The target is the acetoin transport repressor, a GntR family protein from Lactiplantibacillus.

Target sequence: MPFATNGAPYYEQLVMQIKQQIVQEVLRPGDQLPSIRAMASEMHLNPNTVSKAYQILEHQRAVYTVKGRGTFVSESSQIATDSNAVDDLQTRLQSLLTEAQFLGISAQQVQAWVTTAYQKGESRDEYPS

Starting antibody Fv, numbered sequentially along each chain: VH: QVQLVQSGAEVKKPGASVKVSCKASGYTFTDYYIHWVRQAPGQGLEWMGYILAGSGKIKYAQNFQDRVTMTRDTSISTAYMELSRLRSDDTAVYYCARESRTGLKRGVMDYWGQGTTVTVSS VL: DIVMSQSPSSLSASVGDRVTITCKSSQSTSFLMGLDNLLAWYQQKPGKSPKLLIYWASNRESGVPDRFSGSGSGTDFTLTISSLQPEDFATYYCQQSQKYFTFGQGTKLEIK

Modelled complex:
């Protein structure tokens, strides 16, 4: 079961997993996503759940649909920075940091979390040896 | 009848550069990645990098990043790999290979060129 | 930095034998929670370029005889030749594409 049952809707979890693979360059600009039915079958999801996830990704310009050809990962230059989305993200992060302080989590611990998260998403050339 | 036809064998001295070409036919060149993979004598396959023929976007393997340049000319459906500051351990057969952008065969190299032997000796 | 380890490094077998070659990756090659495993198998005969046999762990490329099959998921993968033929003398490579591109070191198959 690839999805947590902890309250986040499955379509939100799928959106984040696809974004994570784009950040990690497993999905490269111009790569084609699986069809809604193939993704639903493999992930044991309702096709409507997958369709909603793909619509969210398209609205966010992370992917685009070409009629008759499928859904593709957007080029990096076509992912426009939306200042309202960046502001909203900063506000949510500030709220999370307030919770972290309430729980006694240090700035150093938060910095370690950030470093780990960005290293997982960082694109690097790597050698087989 | 997909074909990838590479330029002929090269003999180079240490410190020189080599540029290998890979001419594609039988498919829409700009819809595919072109990878470069080399094989030293008696050794396995070593991935060097790729170029997306349509956009020219590149990714190099780390151990080649300071010496390799990959380009293409879409008007003649040809990809190029240039390796500079050659040394004797660059002696190898150099292959081009294509990768589909579609999800059905993403991540695999379904057609390969015939290979180009590059010999680096003093 | 996914390392691919093939086993064995070389193998001798007789025509008609069932042959199994394994490939282990240092990290999972699963894409989108197991939708596909980004693992391919190639055959290379002496003096020739590699030829795609199997893509996404288990899908046979067009024109590849059905005695070739692939299996496995995650980190452990197997190429099987169900009834070895004389033309199967070659070196076999696995390749991952989950994180850039890495080949196994190869398995040389010699036919007695």
């Amino acid at each position: 079961m690839p999805f947590a049952t902890n309250g986040a809707p499955y379509y939100e979890q799928l959106v984040m997993q696809i974004k994570q693979q784009i950040v990690q360059e497993v999905l490269r600009p111009g790569d084609q996503l699986p069809s809604i039915r193939a993704m639903a079958s493999e992930m044991h999801l309702n096709p409507n759940t997958v369709s909603k996830a793909y619509q969210i990704l398209e609205h966010q310009r992370a992917v685009y649909t070409v009629k008759g050809r499928g859904t593709f990962v957007s080029e990096s230059s076509q992912i426009a920075t939306d200042s309202n989305a960046v502001d909203d993200l900063q506000t949510r992060l500030q709220s999370l940091l307030t919770e972290a302080q309430f729980l006694g989590i240090s700035a150093q611990q938060v910095q370690a979390w950030v470093t780990t998260a960005y290293q997982k998403g960082e694109s690097r050339d790597e050698y087989p040896s | 009848q997909v074909q990838l036809v590479q330029s002929g064998a090269e003999v180079k001295k240490p410190g020189a550069s080599v540029k290998v070409s890979c001419k594609a036919s039988g498919y829409t060149f700009t819809d595919y990645y072109i990878h470069w993979v080399r094989q030293a004598p008696g050794q396995g396959l070593e991935w060097m990098g790729y170029i997306l023929a349509g956009s020219g976007k590149i990714k190099y393997a780390q151990n080649f990043q300071d010496r390799v340049t990959m380009t293409r000319d879409t008007s003649i459906s040809t990809a190029y790999m240039e390796l500079s500051r050659l040394r004797s351990d660059d002696t190898a057969v150099y292959y081009c290979a294509r990768e589909s952008r579609t999800g059905l065969k993403r991540g695999v190299m379904d057609y390969w060129g015939q290979g180009t032997t590059v010999t680096v000796s003093s | 930095d996914i390392v691919m380890s093939q086993s064995p490094s070389s193998l001798s077998a007789s025509v008609g034998d069932r042959v199994t070659i394994t490939c282990k990756s240092s990290q999972s090659t699963s894409f989108l929670m197991g939708l596909d495993n980004l693992l391919a198998w190639y055959q290379q005969k002496p003096g020739k370029s590699p030829k795609l046999l199997i893509y996404w762990a288990s899908n046979r490329e067009s024109g590849v005889p059905d005695r070739f099959s692939g299996s496995g998921s995650g980190t452990d993968f197997t190429l099987t030749i169900s009834s070895l033929q004389p033309e199967d003398f070659a070196t076999y490579y696995c390749q991952q594409s989950q994180k850039y591109f890495t080949f196994g070191q190869g398995t040389k198959l010699e036919i007695k």

Every structure and binding outcome here comes from computation, not from measurement.

The first step, VH Y33Q in CDR-H1, gives a poorer predicted binder than the starting design, which remains the reference. The tyrosine rests against target R28 and hydrogen bonds to target D31. Glutamine can also form hydrogen bonds, but with it the complex cannot be modelled confidently. The tyrosine's combination of a broad ring and a hydroxyl probably matters.

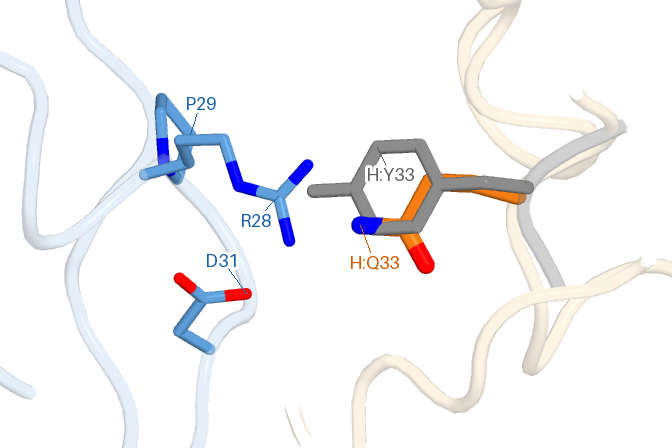
VH Y33Q, with the old side chain in gray, the new one in orange and target R28, P29 and D31 in blue. Here and below, any dashes link polar atoms that lie close in one sampled model; the text counts only contacts that most of the models share.

With VH Y50L in CDR-H2, predicted affinity falls. This tyrosine also lies against target R28, and the leucine variant has no reliable pose. An aromatic ring offers arginine a flat surface that a branched side chain may be unable to replace.

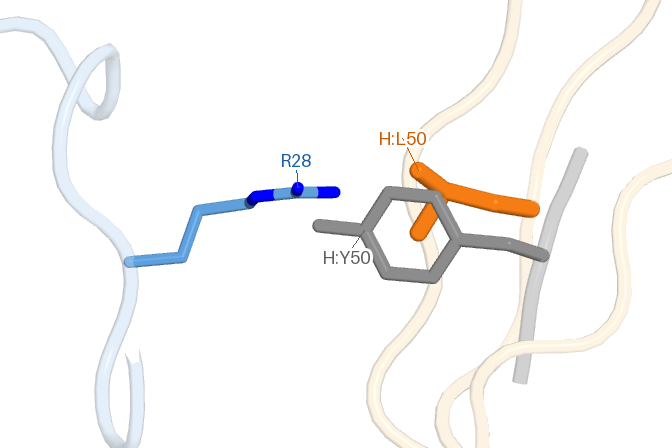
VH Y50L beside target R28.

VH Y50R, at the same position, is inferior by the score. Again the antibody cannot be placed with confidence. The mutation removes the ring and could bring a positive charge close to target R28, though the leucine result suggests that losing the ring is costly enough. The tyrosine stays.

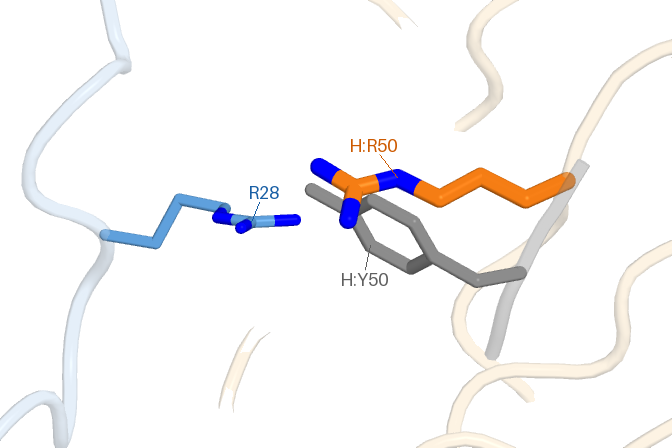
VH Y50R beside target R28.

VL L38I in CDR-L1 leaves predicted binding essentially unchanged and is not kept. Leucine only grazes target V26, and isoleucine makes no lasting contact. Elsewhere, VL K99 picks up target S123 while VL Y100 lets go of target R124.

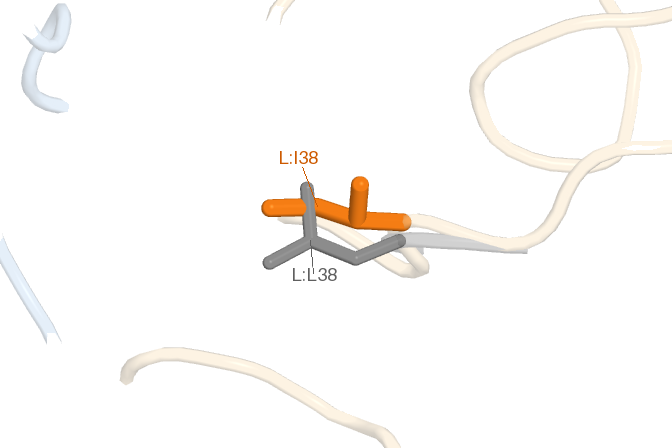
VL L38I, with the old binder overlaid on the new pose and no target residue near enough to draw.

The next step pairs VH R101W in CDR-H3 with VL M33V in CDR-L1, and predicted binding is reduced. In the reference, VH R101 hydrogen bonds to the target backbone at P29 and Q32, touches G30 and forms a salt bridge with E75. VL M33 sits against target P2. The double mutant yields no trustworthy pose, so both mutations are dropped without showing which is responsible.

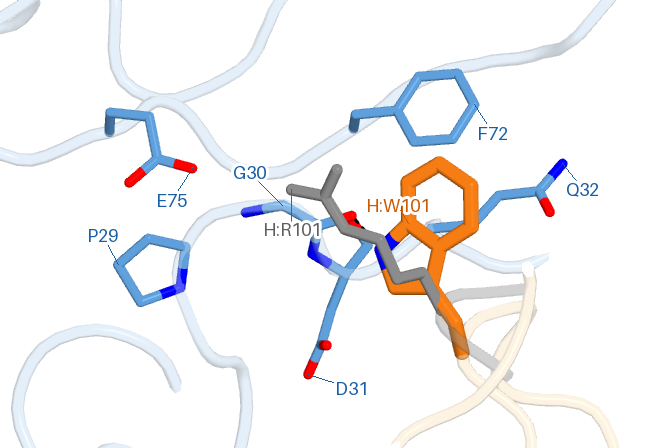
VH R101W among target P29, G30, D31, Q32, F72 and E75.

After VL K99N in CDR-L3, predicted affinity is about level, and the reference stands. Neither lysine nor asparagine holds a steady contact here. VL M33 gains target F3 and VL Y100 loses target D125, with little apparent net effect.

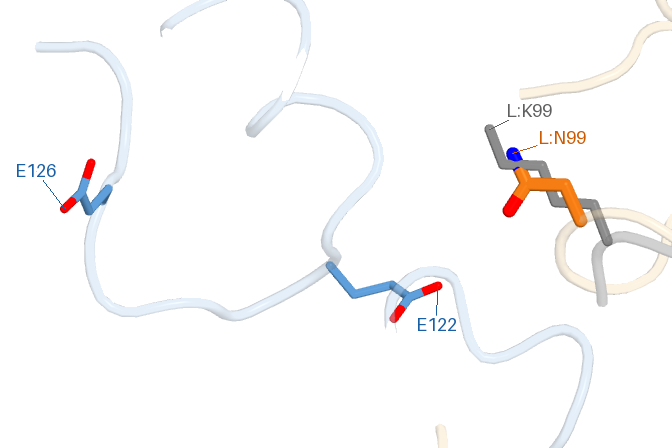
VL K99N near target E122 and E126.

VH Y33I is expected to be a weaker binder and is set aside. The contacts with target R28 and D31 give way to an uncertain pose. Isoleucine has neither ring nor hydroxyl, and its hydrophobic bulk seems no more able to replace them than glutamine's polarity.

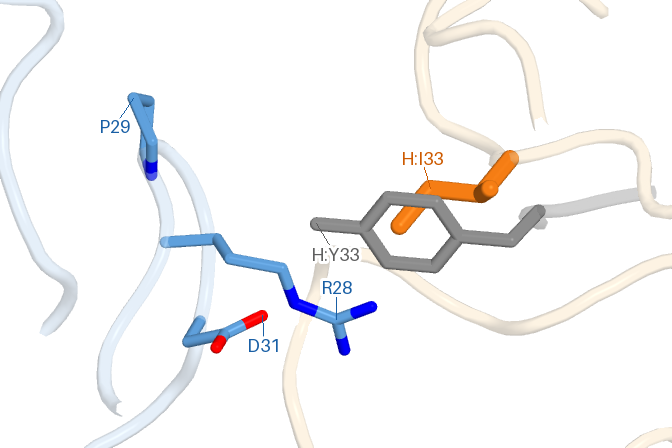
VH Y33I with target R28, P29 and D31.

VH K57Y in CDR-H2 gives a better predicted binder and becomes the reference. Lysine merely brushes target E75, whereas tyrosine settles against target R28 and P29. The added packing on this loop is a plausible reason, although the whole pose also moves. VL Y100 loses its hold on target R124 and D125, which suggests that those contacts are dispensable.

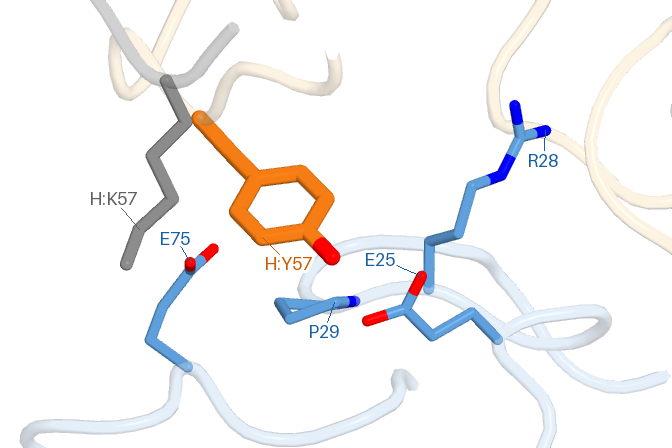
VH K57Y with target E25, R28, P29 and E75.

VH R101I and VH T102N arrive together in CDR-H3, and predicted affinity rises. Isoleucine keeps the arginine's backbone hydrogen bond to target Q32 and its contact with F72, while trading a hydrogen bond to G30 for packing against Q32. VH position 102 only skims Q32 before and after.

The pose shifts again, giving new hydrogen bonds from VH Y33 to target R28 and between the backbones of VH G103 and target Q32. VH L52 also meets target G30. The fit may be closer overall, but neither mutation can be credited alone. Both join the reference.

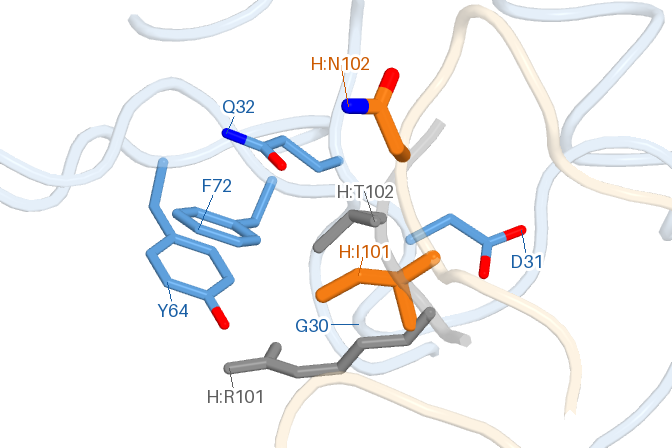
VH R101I and VH T102N with target G30, D31, Q32, Y64 and F72.

With VL D36H in CDR-L1, predicted binding is improved. Aspartate has no stable partner, while histidine lies against target E42 and hydrogen bonds to it. A hydrogen bond donor probably suits this glutamate better than another negative charge does. VL L35 gives up its own contact with E42, and both it and VL M33 now reach target P2. The histidine is carried forward.

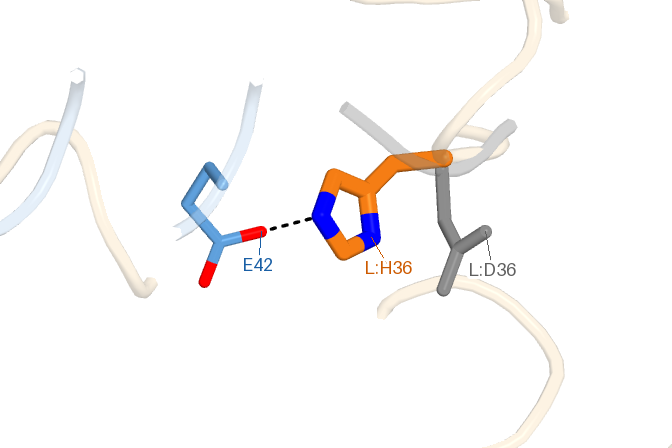
VL D36H beside target E42.

Combining VH E99W and VH R106Y in CDR-H3 produces a far poorer predicted binder, and neither is kept. The reference has salt bridges from VH E99 to target R28 and from VH R106 to target D31. With large neutral rings in their place, no convincing pose emerges. Lost charge pairing or crowding could explain this, but the two mutations' effects cannot be separated.

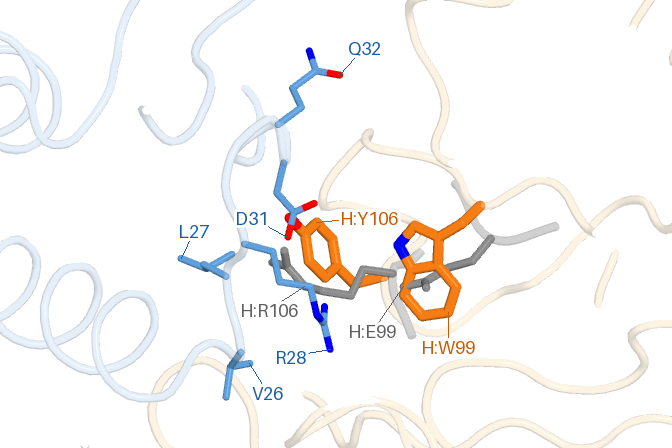
VH E99W and VH R106Y with target V26, L27, R28, D31 and Q32.

VH Y57R is roughly tied with the reference by the score, so the tyrosine remains. Arginine no longer packs against target R28, but it keeps P29, hydrogen bonds to that residue's backbone and reaches D125 and Y127. Meanwhile, VH R106 swaps its salt bridge with target D31 for contact with R28. Tyrosine and arginine both touch target P29, which the original lysine does not, so that contact may matter more than aromaticity.

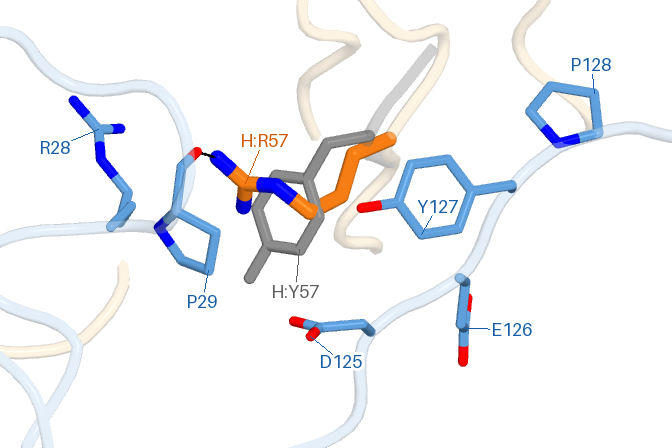
VH Y57R with target R28, P29, D125, E126, Y127 and P128.

Predicted affinity hardly moves with VL M33L, and the mutation is not adopted. Leucine covers target P2, F3 and Q17 as methionine does, and adds M43. This largely nonpolar patch appears to accept either side chain.

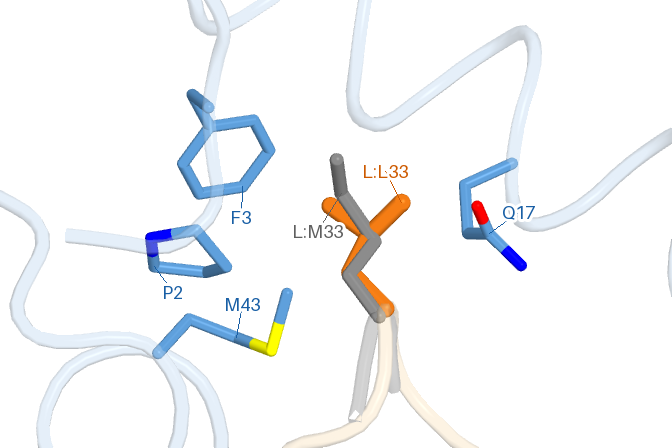
VL M33L with target P2, F3, Q17 and M43.

VH Y33H is expected to be a much weaker binder, leaving the reference as it is. By now the tyrosine both packs against and hydrogen bonds to target R28 and D31. Histidine keeps only the hydrogen bond to D31, the pose moves, and VH Y57 slips off R28. A smaller polar ring apparently cannot serve both target residues at once.

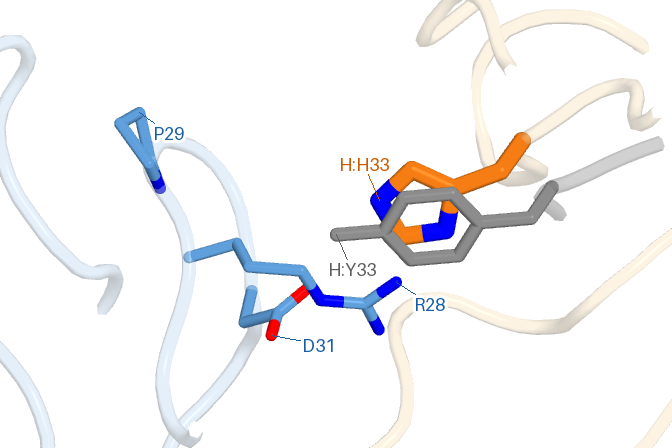
VH Y33H with target R28, P29 and D31.

VH G103V in CDR-H3 is superior by the score and becomes the reference. Glycine offers only a backbone hydrogen bond to target Q32. Valine preserves it and adds packing against target L27, Q32, L33 and P34, probably covering nonpolar surface that glycine leaves open. Elsewhere, VH R106 trades its salt bridge with target D31 for contact with R28, VL K99 gains target S123, and VL L32 loses target M39.

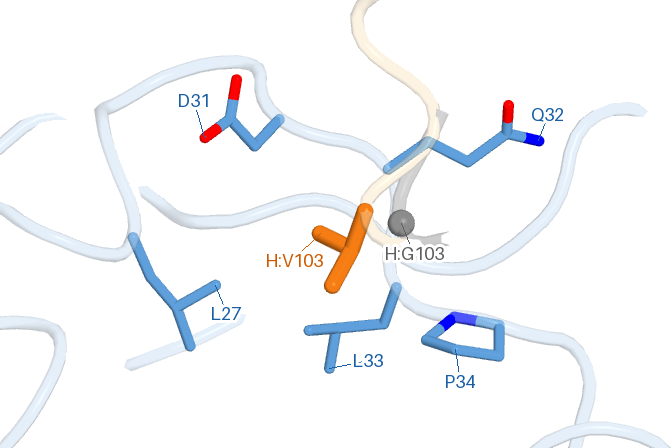
VH G103V with target L27, D31, Q32, L33 and P34.

The best design of the series carries VH K57Y, R101I, T102N and G103V together with VL D36H, and it is a far better predicted binder than the start.

Its sequence: VH: QVQLVQSGAEVKKPGASVKVSCKASGYTFTDYYIHWVRQAPGQGLEWMGYILAGSGYIKYAQNFQDRVTMTRDTSISTAYMELSRLRSDDTAVYYCARESINVLKRGVMDYWGQGTTVTVSS VL: DIVMSQSPSSLSASVGDRVTITCKSSQSTSFLMGLHNLLAWYQQKPGKSPKLLIYWASNRESGVPDRFSGSGSGTDFTLTISSLQPEDFATYYCQQSQKYFTFGQGTKLEIK

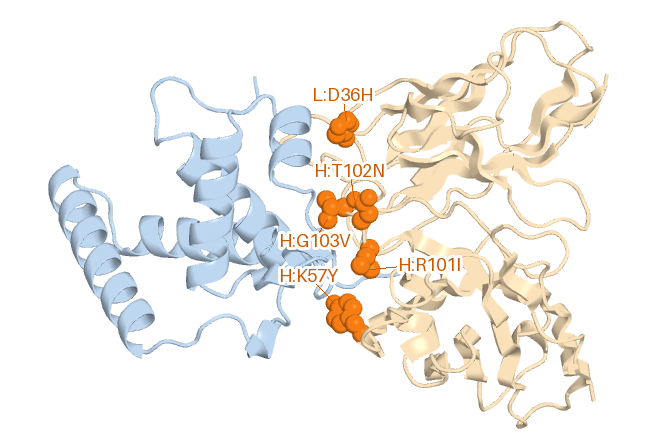
The final complex, with the target in pale blue, the binder in pale orange and the side chains that differ from the start as orange spheres.

Above all, the predictions favor a binder that surrounds the target loop from E25 to P34. Target R28 is the hub, with VH Y33 and Y50 against it and VH E99 supplying the opposite charge. Tyrosine is preferred at both aromatic positions, and at VH 33 it also bonds to target D31. VH 57 wants a side chain that packs against target P29, whether tyrosine or arginine. Salt bridges from VH K59 to target E25 and from VH D31 to target R69 accompany this core, though no step tests them.

In CDR-H3, the models favor backbone hydrogen bonds to target Q32 and branched hydrophobic side chains. The evidence is direct for VH V103, while VH I101 is tested only alongside N102. On the light chain, they favor histidine at VL 36 facing target E42, and methionine or leucine at VL 33 on the patch around target P2 and M43. The mutations tried at VL 38 and 99 make little difference.

The changes to avoid, by these predictions, are replacing VH Y33 or Y50, pairing VH R101W with VL M33V, and putting bulky aromatics at VH 99 and 106 together. The salt bridge from VH R106 to target D31 seems optional, since the best design lacks it, whereas the tyrosines and glutamate around target R28 are worth keeping.